# Side-chain replacements in a nanobody directed at a DUF3024 protein

A valine closes the chain of the target, a DUF3024 domain-containing protein from Alteromonadales. It lies in a short loop just beyond a helical stretch of proline, tyrosine and phenylalanine, giving this end of the sequence a markedly hydrophobic character.

Target sequence: MKITNVVKDSVNQEASDLINNTLKPRYIKHEIENNFSNQLFDISLKWRGSSLYFLAKYNCVAENAISPTFESKFARLVFVGDNRFNLSYMRHTDKWFELHSGLSSKECFKAIEAQPYFVV

The binder is a nanobody (VHH) of 123 residues, which the model cannot initially place on the target with any certainty.

Starting sequence: EVQLVESGGGLVKPGGSLRLSCAASGFTISSYAMAWFRQAPGKEREFVSAIFREGVTEYADSVKGRFTISRDNAKNSLYLQMNSLRAEDTAVYYCARSSGVLGGLKEEFFVYWGQGTLVTVSS

Computed backbone of the complex, before any changes:
Amino acid sequence: MKITNVVKDSVNQEASDLINNTLKPRYIKHEIENNFSNQLFDISLKWRGSSLYFLAKYNCVAENAISPTFESKFARLVFVGDNRFNLSYMRHTDKWFELHSGLSSKECFKAIEAQPYFVV
Amino acid sequence: EVQLVESGGGLVKPGGSLRLSCAASGFTISSYAMAWFRQAPGKEREFVSAIFREGVTEYADSVKGRFTISRDNAKNSLYLQMNSLRAEDTAVYYCARSSGVLGGLKEEFFVYWGQGTLVTVSS
């Protein structure tokens, strides 16, 4: 299913609003609870074809870290036509698991905000 | 001060059962995803089971149907009921609390760990 640029731009704006108005204020913290914790510093989006990925970006606190930062993809929307999407989260197996099929973009973003699978 | 203290490990024969407990202090257990991990001698630590904040559970395929994770919010405690135990379940079992951030049930997102309790399954 090929997503149109109009739909893609609209979904991207809605996703950006979720990130900026809800997710960043809620999850990006000024203080670390302990002496050992990777620190969330950004949340961003990436399109690959007709799929939209949500990424959490972390600073590494380990002295010998190979990289000062890393990313974790935590949500994926796959366009399936008729302005509908399949919503997945990343399982502990590093495999996507489809939670919901055939959702509107608004429904997907409500689920990302509210459902437990996206926050650990 | 956040603390997690596991108990309930021991020696059990194949096919037997054990119940592990994890007493949490310094935080409210229902505010975070909680998990059990295990580490067999000479192997990497691996995910066993988790319970999300809202009570939804996940299991490693190797333990699904045999192990049950639960929590008692009044006692601020996490449990792992282990049934139909097998030799390959032999490991040190760790209780862990998540960082409360976006991500998955990966080890790097668990920031507080207990010292572990040993489970040995042997004839």
């Amino acid at each position: 299913m090929k997503i149109t640029n109009v739909v893609k731009d609209s979904v991207n704006q809605e996703a950006s609003d979720l990130i900026n108005n809800t997710l960043k204020p809620r999850y990006i913290k000024h203080e670390i609870e302990n002496n050992f914790s990777n620190q969330l510093f950004d949340i961003s989006l990436k399109w690959r074809g007709s799929s939209l990925y949500f990424l959490a970006k972390y600073n590494c606190v380990a002295e010998n870290a190979i990289s000062p930062t890393f990313e974790s993809k935590f949500a994926r929307l796959v366009f399936v036509g008729d302005n509908r999407f399949n919503l997945s989260y990343m399982r502990h197996t590093d495999k996507w698991f489809e939670l919901h099929s055939g959702l509107s973009s608004k429904e997907c973003f409500k689920a990302i905000e509210a459902q437990p699978y996206f926050v650990v | 001060e956040v603390q997690l203290v596991e108990s309930g490990g021991g020696l059990v024969k194949p096919g037997g059962s054990l119940r592990l407990s994890c007493a949490a202090s310094g935080f409210t257990i229902s505010s975070y995803a909680m998990a059990w991990f295990r580490q067999a001698p000479g192997k990497e630590r691996e995910f066993v089971s988790a319970i999300f904040r809202e009570g939804v559970t996940e299991y490693a395929d190797s333990v699904k149907g045999r192990f049950t994770i639960s929590r008692d919010n009044a006692k601020n405690s996490l449990y792992l009921q282990m049934n139909s135990l097998r030799a390959e379940d032999t490991a040190v079992y760790y209780c862990a609390r998540s960082s409360g951030v976006l991500g998955g049930l990966k080890e790097e997102f668990f920031v507080y760990w207990g010292q572990g309790t040993l489970v040995t399954v042997s004839s």

All structures and binding effects described here are predicted by a model, and none should be taken as an experimental result. Each candidate is made from the best design so far, called the current lead, and compared with it. Numbering is sequential along each chain and follows no antibody scheme. Target residues are labelled as such, and all others belong to the binder, whose variable loops are CDR1, CDR2 and CDR3.

## 1. A33->I/E58->Y/G103->W

Predicted affinity is lower with A33->I/E58->Y/G103->W, which places a bulkier side chain in each of the three loops. Neither this candidate nor the starting design adopts a reliable binding arrangement, so no contacts can explain the difference. The starting design remains the current lead.

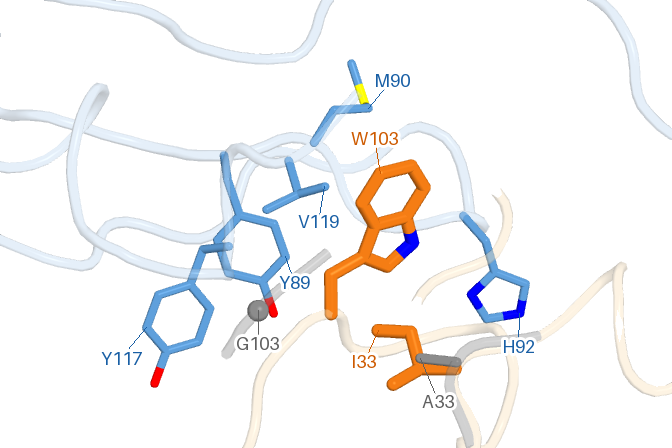
G103->W and A33->I near target Y89, H92 and Y117, with the old binder laid onto the new pose; old side chains are gray, new ones orange and target residues blue. These views use one predicted model apiece and draw its polar contacts as dashes; the discussion ignores those that don't recur across predictions.

## 2. V101->F/G103->V/L105->F

Computed binding goes down with V101->F/G103->V/L105->F. These replacements add hydrophobic bulk to the middle of CDR3, yet the binder's placement stays uncertain. Nonpolar surface generally helps only where it meets a matching shape, and there is no evidence of such a match here. The candidate is dropped.

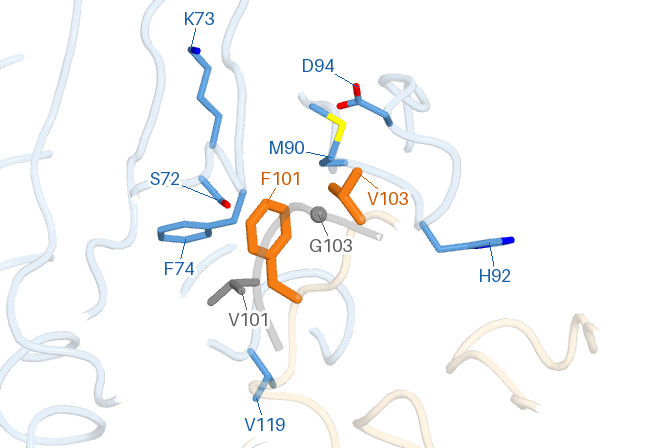
V101->F and G103->V near target F74, M90 and H92, with the old binder laid onto the new pose.

## 3. Y32->D/S98->G

The candidate carrying Y32->D/S98->G is less likely to bind, by the model. It exchanges an aromatic ring in CDR1 for a negative charge and removes a small polar side chain early in CDR3. With no dependable interface before or after, the cause is unresolved, and neither replacement is kept.

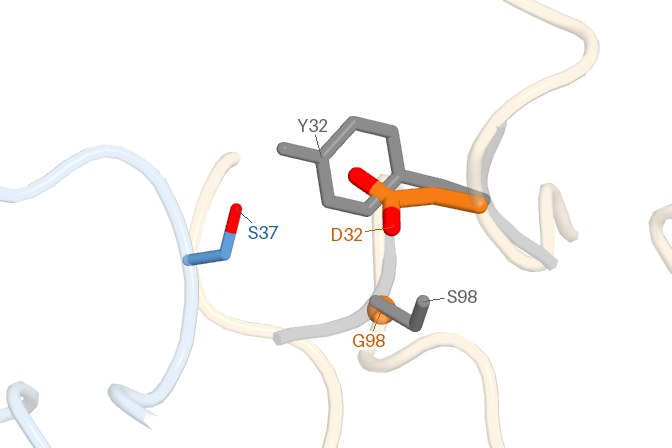
S98->G and Y32->D with target S37, the old binder laid onto the new pose.

## 4. E58->L/L102->W/G104->W

E58->L/L102->W/G104->W is predicted to be damaging. CDR2 loses a charge and CDR3 acquires two large indole rings, but the model still cannot settle on an orientation. As in candidates 1 and 2, added hydrophobic bulk fails to improve on the starting design, which stays the current lead.

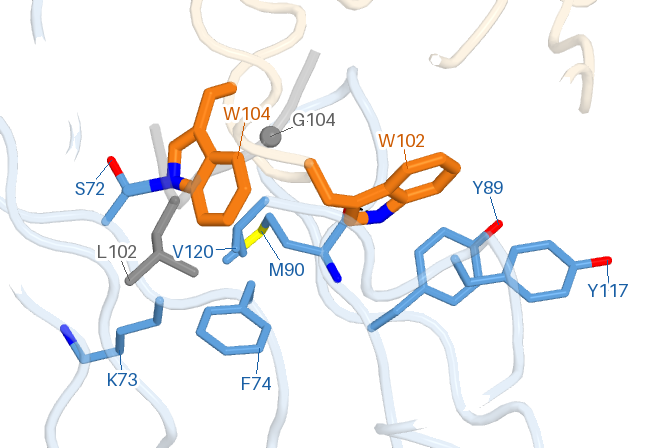
L102->W and G104->W near target F74, Y89 and Y117, with the old binder laid onto the new pose.

## 5. F52->Y

Predicted affinity is much higher with the single replacement F52->Y in CDR2. The binder now takes up a well-defined position, with the Y52 ring resting against target P116 and Y117 in the final helical stretch.

CDR3 lies along the end of the target chain, where G100 and G103 form main-chain hydrogen bonds with the backbone of target V120 and F118, respectively. Between them, L102 nestles against target Y27, I43 and F74.

Tyrosine differs from phenylalanine only by a hydroxyl group. Its ring suits the flat faces of proline and tyrosine, and its polar tip may suit a partly exposed location. No hydrogen-bond partner is identified for the hydroxyl, however, so the contacts do not explain the size of the gain. This candidate becomes the current lead.

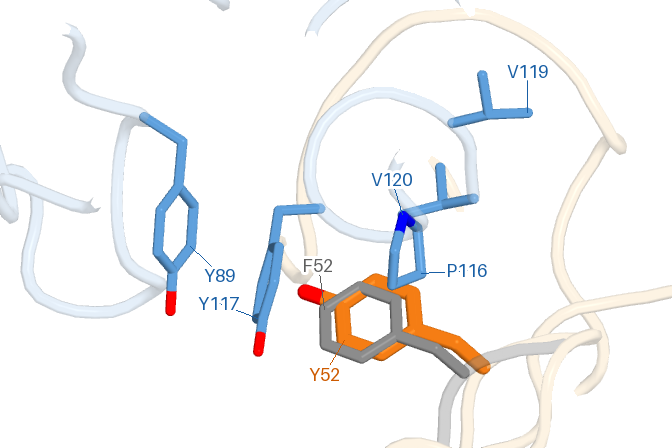
F52->Y beside target Y89, P116 and Y117.

## 6. G103->N

Computed binding goes down sharply with G103->N. In the current lead, this CDR3 glycine pairs its backbone with that of target F118, whereas the asparagine variant has no trustworthy placement. A plausible inference is that so close an approach leaves no room for a side chain, or requires a backbone conformation that favors glycine. G103 is retained.

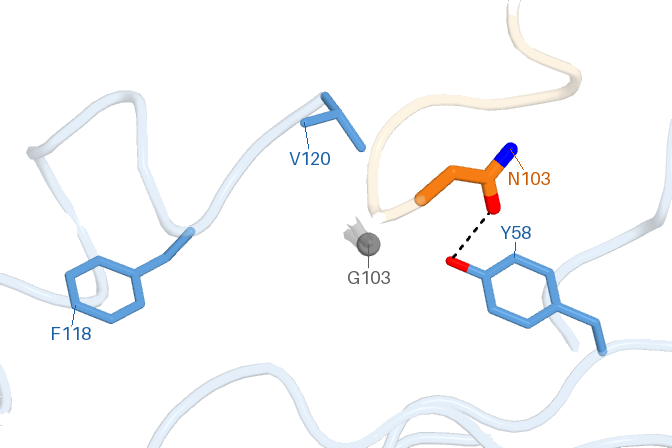
G103->N with target Y58, F118 and V120.

## 7. Y52->W/G100->I/L102->E

With Y52->W/G100->I/L102->E, the binder is far less likely to bind, by the model. The defined interface disappears, including the contact of Y52 with target P116 and Y117 and the backbone bond from G100 to target V120. Glutamate would bring a charge among target Y27, I43 and F74, while branched isoleucine could crowd the backbone pairing. Either effect, or the larger ring at 52, might be responsible. The current lead stands.

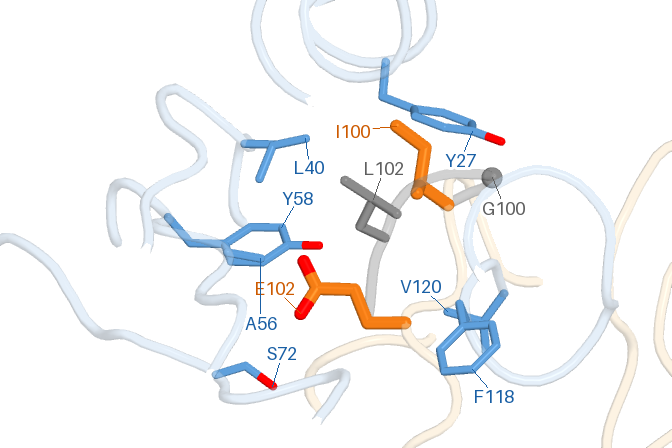
L102->E and G100->I near target Y27, Y58 and V120, with the variant laid onto the earlier design's pose.

## 8. Y52->N/L102->I/F109->V

Y52->N/L102->I/F109->V is predicted to be severely damaging. It removes the ring lying against target P116 and Y117, reshapes the side chain facing target Y27, I43 and F74, and shrinks the CDR3 residue that covers target Y58, F70, S72 and V120. The model no longer locates the binder reliably. Poorer nonpolar fit is a reasonable explanation, though it cannot be traced to one position, and nothing is carried forward.

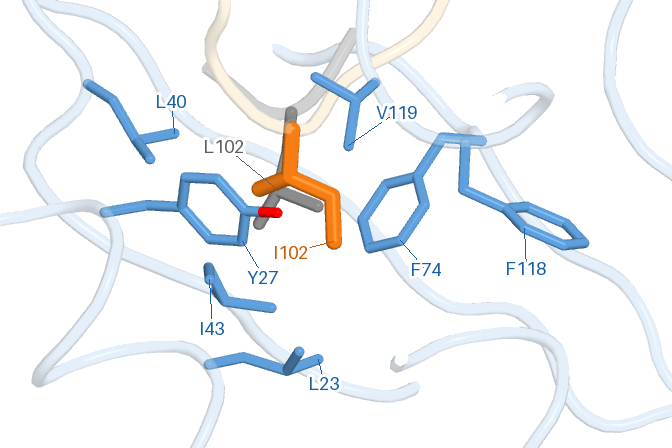
L102->I among target Y27, L40, I43 and F74.

## 9. Y52->F/K106->L

Predicted affinity is much lower for Y52->F/K106->L. F52 still meets target P116 and Y117. In CDR3, leucine touches target H92 and D94 but cannot reproduce the salt bridge between K106 and that aspartate. Elsewhere, L105 gains contact with target H92, and the backbone hydrogen bond between E108 and target N38 is lost. The new nonpolar contacts apparently do not compensate for the missing hydroxyl and charge, so Y52 and K106 stay.

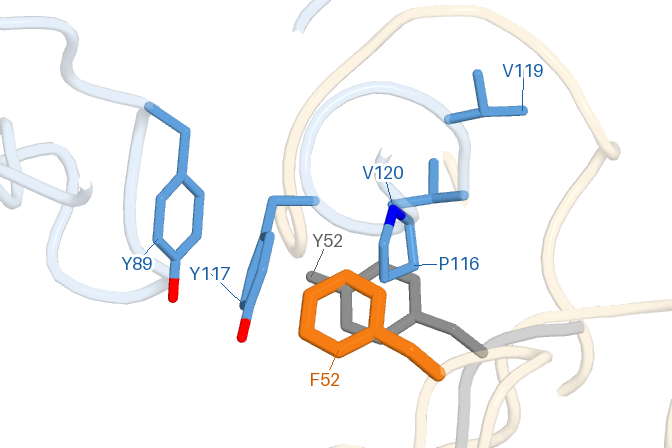
Y52->F beside target Y89, P116 and Y117.

## 10. E108->R/F109->L

Computed binding goes up with E108->R/F109->L in CDR3. Arginine preserves glutamate's backbone hydrogen bond to target N38 and its contact with target F70, forming no new salt bridge despite the reversed charge. Leucine continues to lie against target Y58, F70 and V120 but no longer reaches target S72.

Meanwhile, L102 gains contact with target L40, and L105 with target H92. The smaller residue at 109 may let the loop settle more closely, although the charge change could contribute too. Both replacements pass into the current lead.

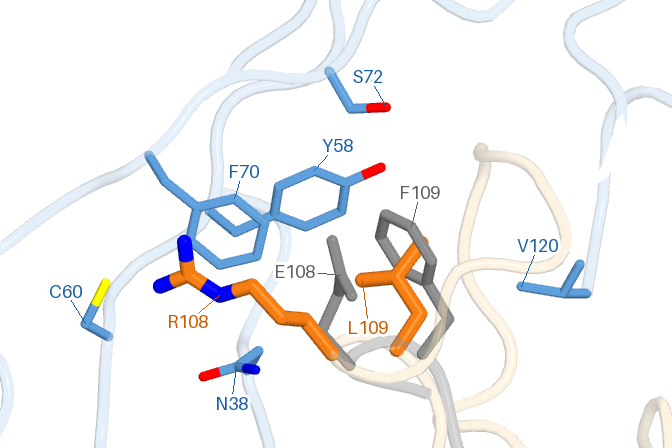
F109->L and E108->R with target N38, Y58, F70 and V120.

## 11. Y52->F

On its own, Y52->F makes the current lead less likely to bind, by the model. Both rings contact target P116 and Y117, but target H92 changes partners, losing its hydrogen bond with the backbone of Y59 and gaining one with E58. This comparison isolates the hydroxyl and agrees in direction with candidate 5. The group may influence how CDR2 sits, although the contacts at 52 reveal no mechanism. Tyrosine is kept.

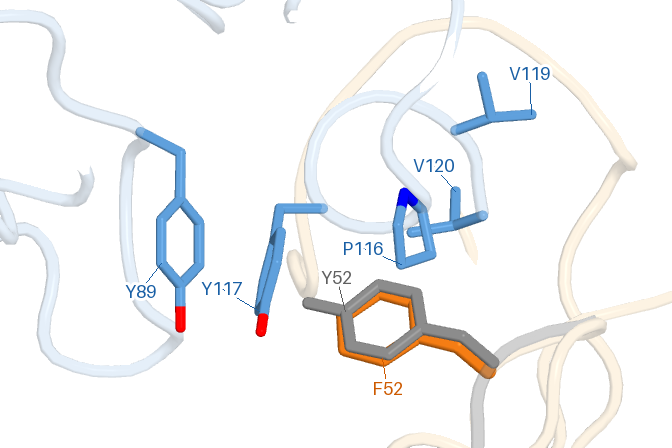
Y52->F with target P116, Y117 and V119.

## 12. A33->V/Y52->F

A large fall in computed binding follows A33->V/Y52->F. In CDR1, valine touches target V120 as alanine does, while F52 keeps contact with target P116 but loses target Y117. Because the penalty exceeds that of Y52->F alone in the same lead, valine appears to add a cost in this setting, perhaps by displacing the ring at 52. The pair is discarded.

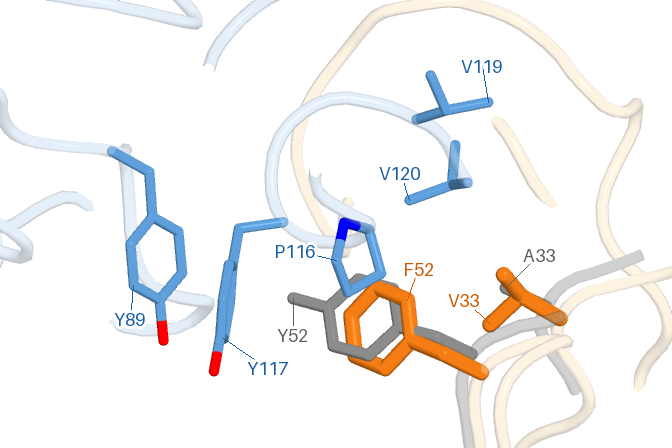
Y52->F and A33->V near target P116, Y117 and V120.

## 13. Y52->L/V56->F/R108->I

The combination Y52->L/V56->F/R108->I is predicted to be strongly damaging. Leucine at 52 retains target P116 but gives up target Y117. F56, also in CDR2, touches both, as valine does, and I108 preserves arginine's contacts with target N38 and F70. Losing tyrosine fits the earlier results at 52, but crowding at 56 or the lost charge at 108 could also matter. The current lead is unchanged.

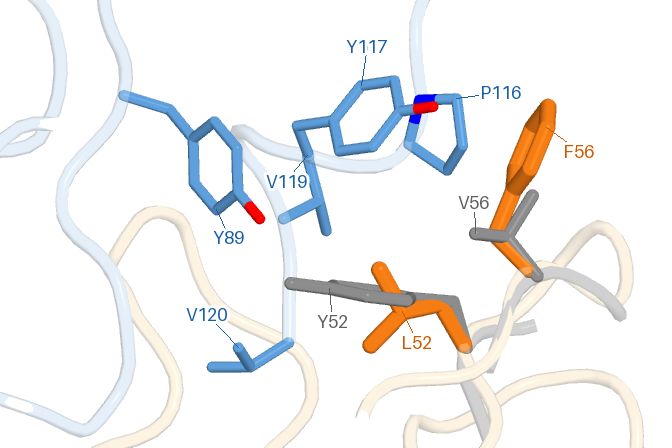
Y52->L and V56->F beside target Y89, P116 and Y117.

## 14. A33->V/S99->G/V101->G

Predicted affinity is higher with A33->V/S99->G/V101->G. Residue 33 stays against target V120, while residue 99 goes from grazing target N38 to grazing target V120. G101 gives up valine's contacts with target L40 and Y58 but keeps the main-chain hydrogen bond to target V120.

The rest of CDR3 adjusts. L102 trades target L40 for target V119, F110 gains contact with target V120 as L105 loses it, and Y112 reaches target E33. The glycines may give the loop freedom to fit around the end of the target chain, though no replacement is tested alone. All three enter the current lead, including the A33->V that appears costly alongside F52, a reminder that a replacement must be judged in its context.

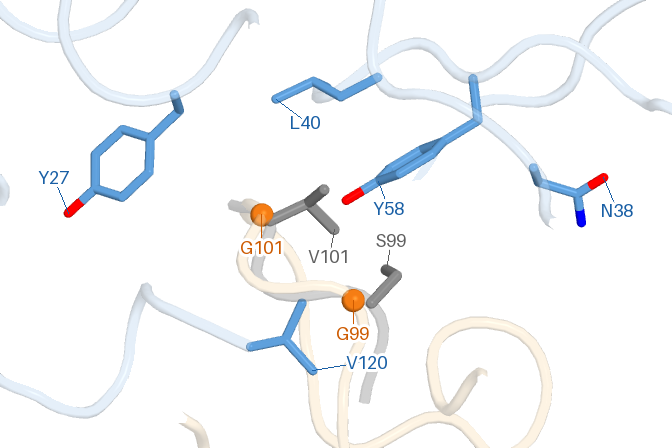
V101->G and S99->G with target N38, L40, Y58 and V120.

## 15. L105->S/R108->Y

L105->S/R108->Y leaves the binder much less likely to bind, by the model. In the current lead, L105 leans on target H92 and R108 on target F70, whereas the candidate has no well-supported orientation. Serine offers little nonpolar surface, and a rigid tyrosine ring may fit poorly where flexible arginine lies. The two effects cannot be separated, and neither replacement is adopted.

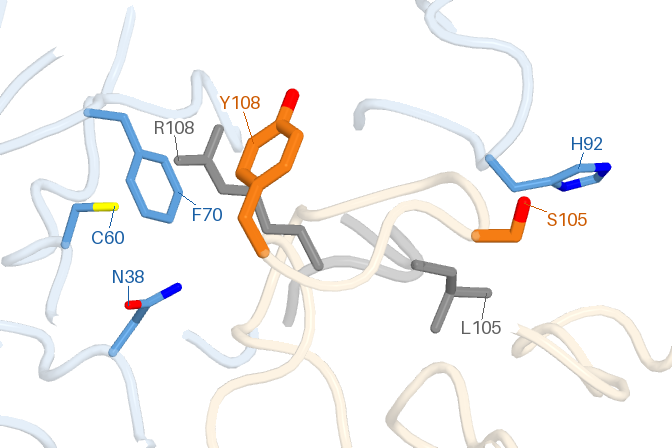
R108->Y and L105->S with target N38, C60, F70 and H92.

## 16. Y52->F/Y59->F/V111->K

Computed binding goes down for Y52->F/Y59->F/V111->K. The CDR2 contacts persist, with F52 against target P116 and Y117 and the backbone of F59 bonded to target H92. In CDR3, lysine exchanges valine's contact with target S37 for a salt bridge to target E33.

At the same time, R97 loses its own salt bridge to target E33, and Y112 loses both its contact there and its hydrogen bond to target N34. The new ion pair thus seems to displace existing interactions, although Y52->F alone could account for the decline. The candidate is set aside.

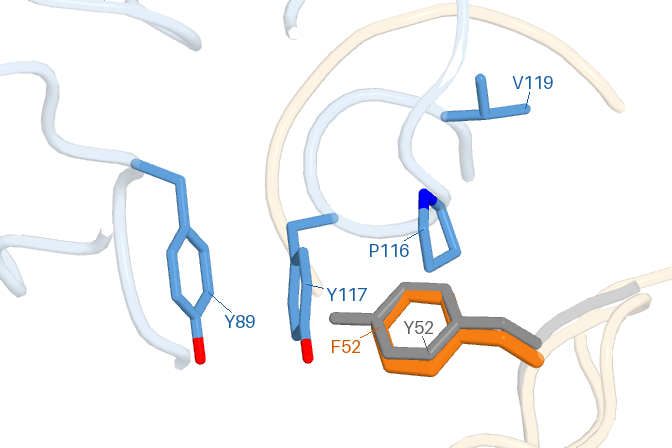
Y52->F near target Y89, P116, Y117 and V119.

## 17. R53->L/G103->I/Y112->R

Predicted affinity is far lower with R53->L/G103->I/Y112->R. Beforehand, R53 in CDR2 only brushes target Y27 and V119, G103 pairs with the backbone of target F118, and Y112 rests on target E33 and F36 while hydrogen-bonding to target N34. Afterwards, the binder's position is uncertain. Candidate 6 makes the lost glycine a likely cause, without clearing the other replacements. None is retained.

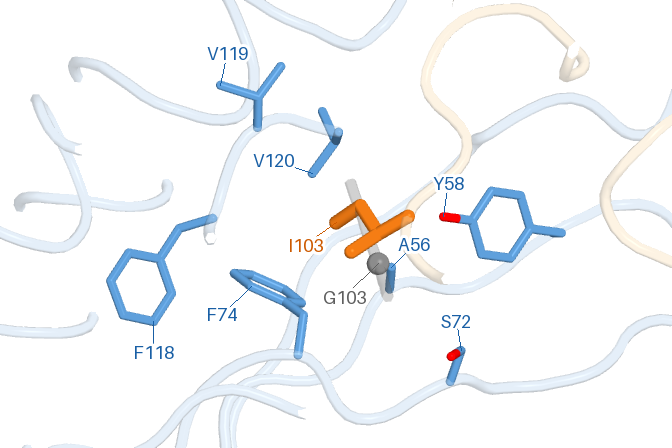
G103->I among target Y58, F74, F118 and V120.

## 18. R97->S/G100->V/G101->W

R97->S/G100->V/G101->W is predicted to be highly damaging. Serine removes the charge that pairs with target E33, and bulky residues replace the glycines whose backbones bond to target V120. No convincing complex remains. Obstruction of the backbone pairing is a plausible reason, possibly compounded by the lost salt bridge, and the current lead is kept.

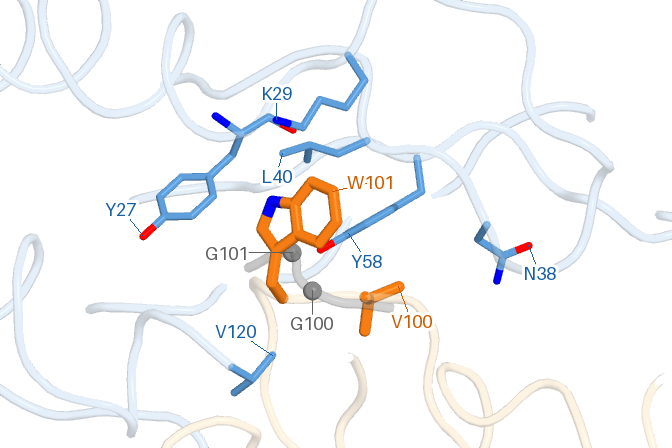
G101->W and G100->V near target Y27, L40, Y58 and V120.

## The final design and the preferences of the site

The best design overall is candidate 14, which carries A33->V/F52->Y/S99->G/V101->G/E108->R/F109->L relative to the start. Its predicted affinity is much higher than that of the starting design, and its interface is modelled with confidence.

Final sequence: EVQLVESGGGLVKPGGSLRLSCAASGFTISSYVMAWFRQAPGKEREFVSAIYREGVTEYADSVKGRFTISRDNAKNSLYLQMNSLRAEDTAVYYCARSGGGLGGLKERLFVYWGQGTLVTVSS

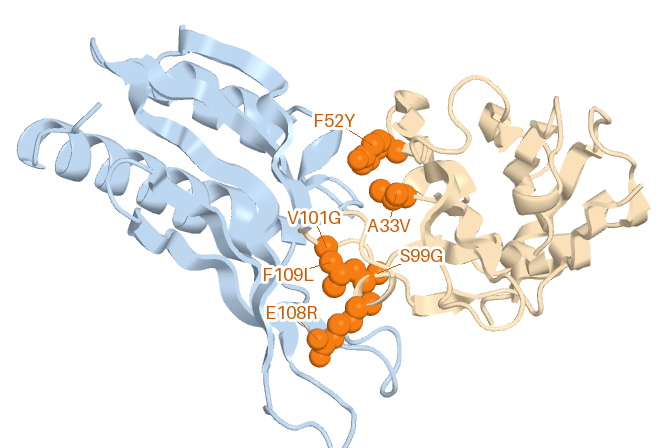
The whole final complex, with the target pale blue, the binder pale orange and side chains that differ from the start as orange spheres.

The predictions favor a binder that surrounds the end of the target chain. Glycines at 100, 101 and 103 pair with the backbone of target V120 and F118, while V33, S98, L109 and F110 gather around the terminal valine. Medium-sized hydrophobic residues serve the adjoining aromatic surfaces, with L102 against target Y27 and F74 and L109 against target Y58 and F70. In CDR2, the favored residue at 52 is tyrosine, which shares target P116 and Y117 with V56.

Charged and polar contacts complete the modelled interface. Basic R97 and K106 meet target E33 and D94, respectively, acidic E58 and framework D61 meet target R91, and Y112 hydrogen-bonds to target N34. None of these is tested by a single replacement, so the evidence for them is weaker than for Y52 and G103.

The predictions argue most directly against removing the hydroxyl at 52 or adding a side chain at 103. Combined replacements also caution against bulk at 100 and 101, a charge at 102, and changes that sacrifice existing salt bridges. What they favor is a tyrosine against the target's last helix and a glycine-rich CDR3 that can approach its backbone closely, supported by moderate hydrophobic side chains and complementary charges.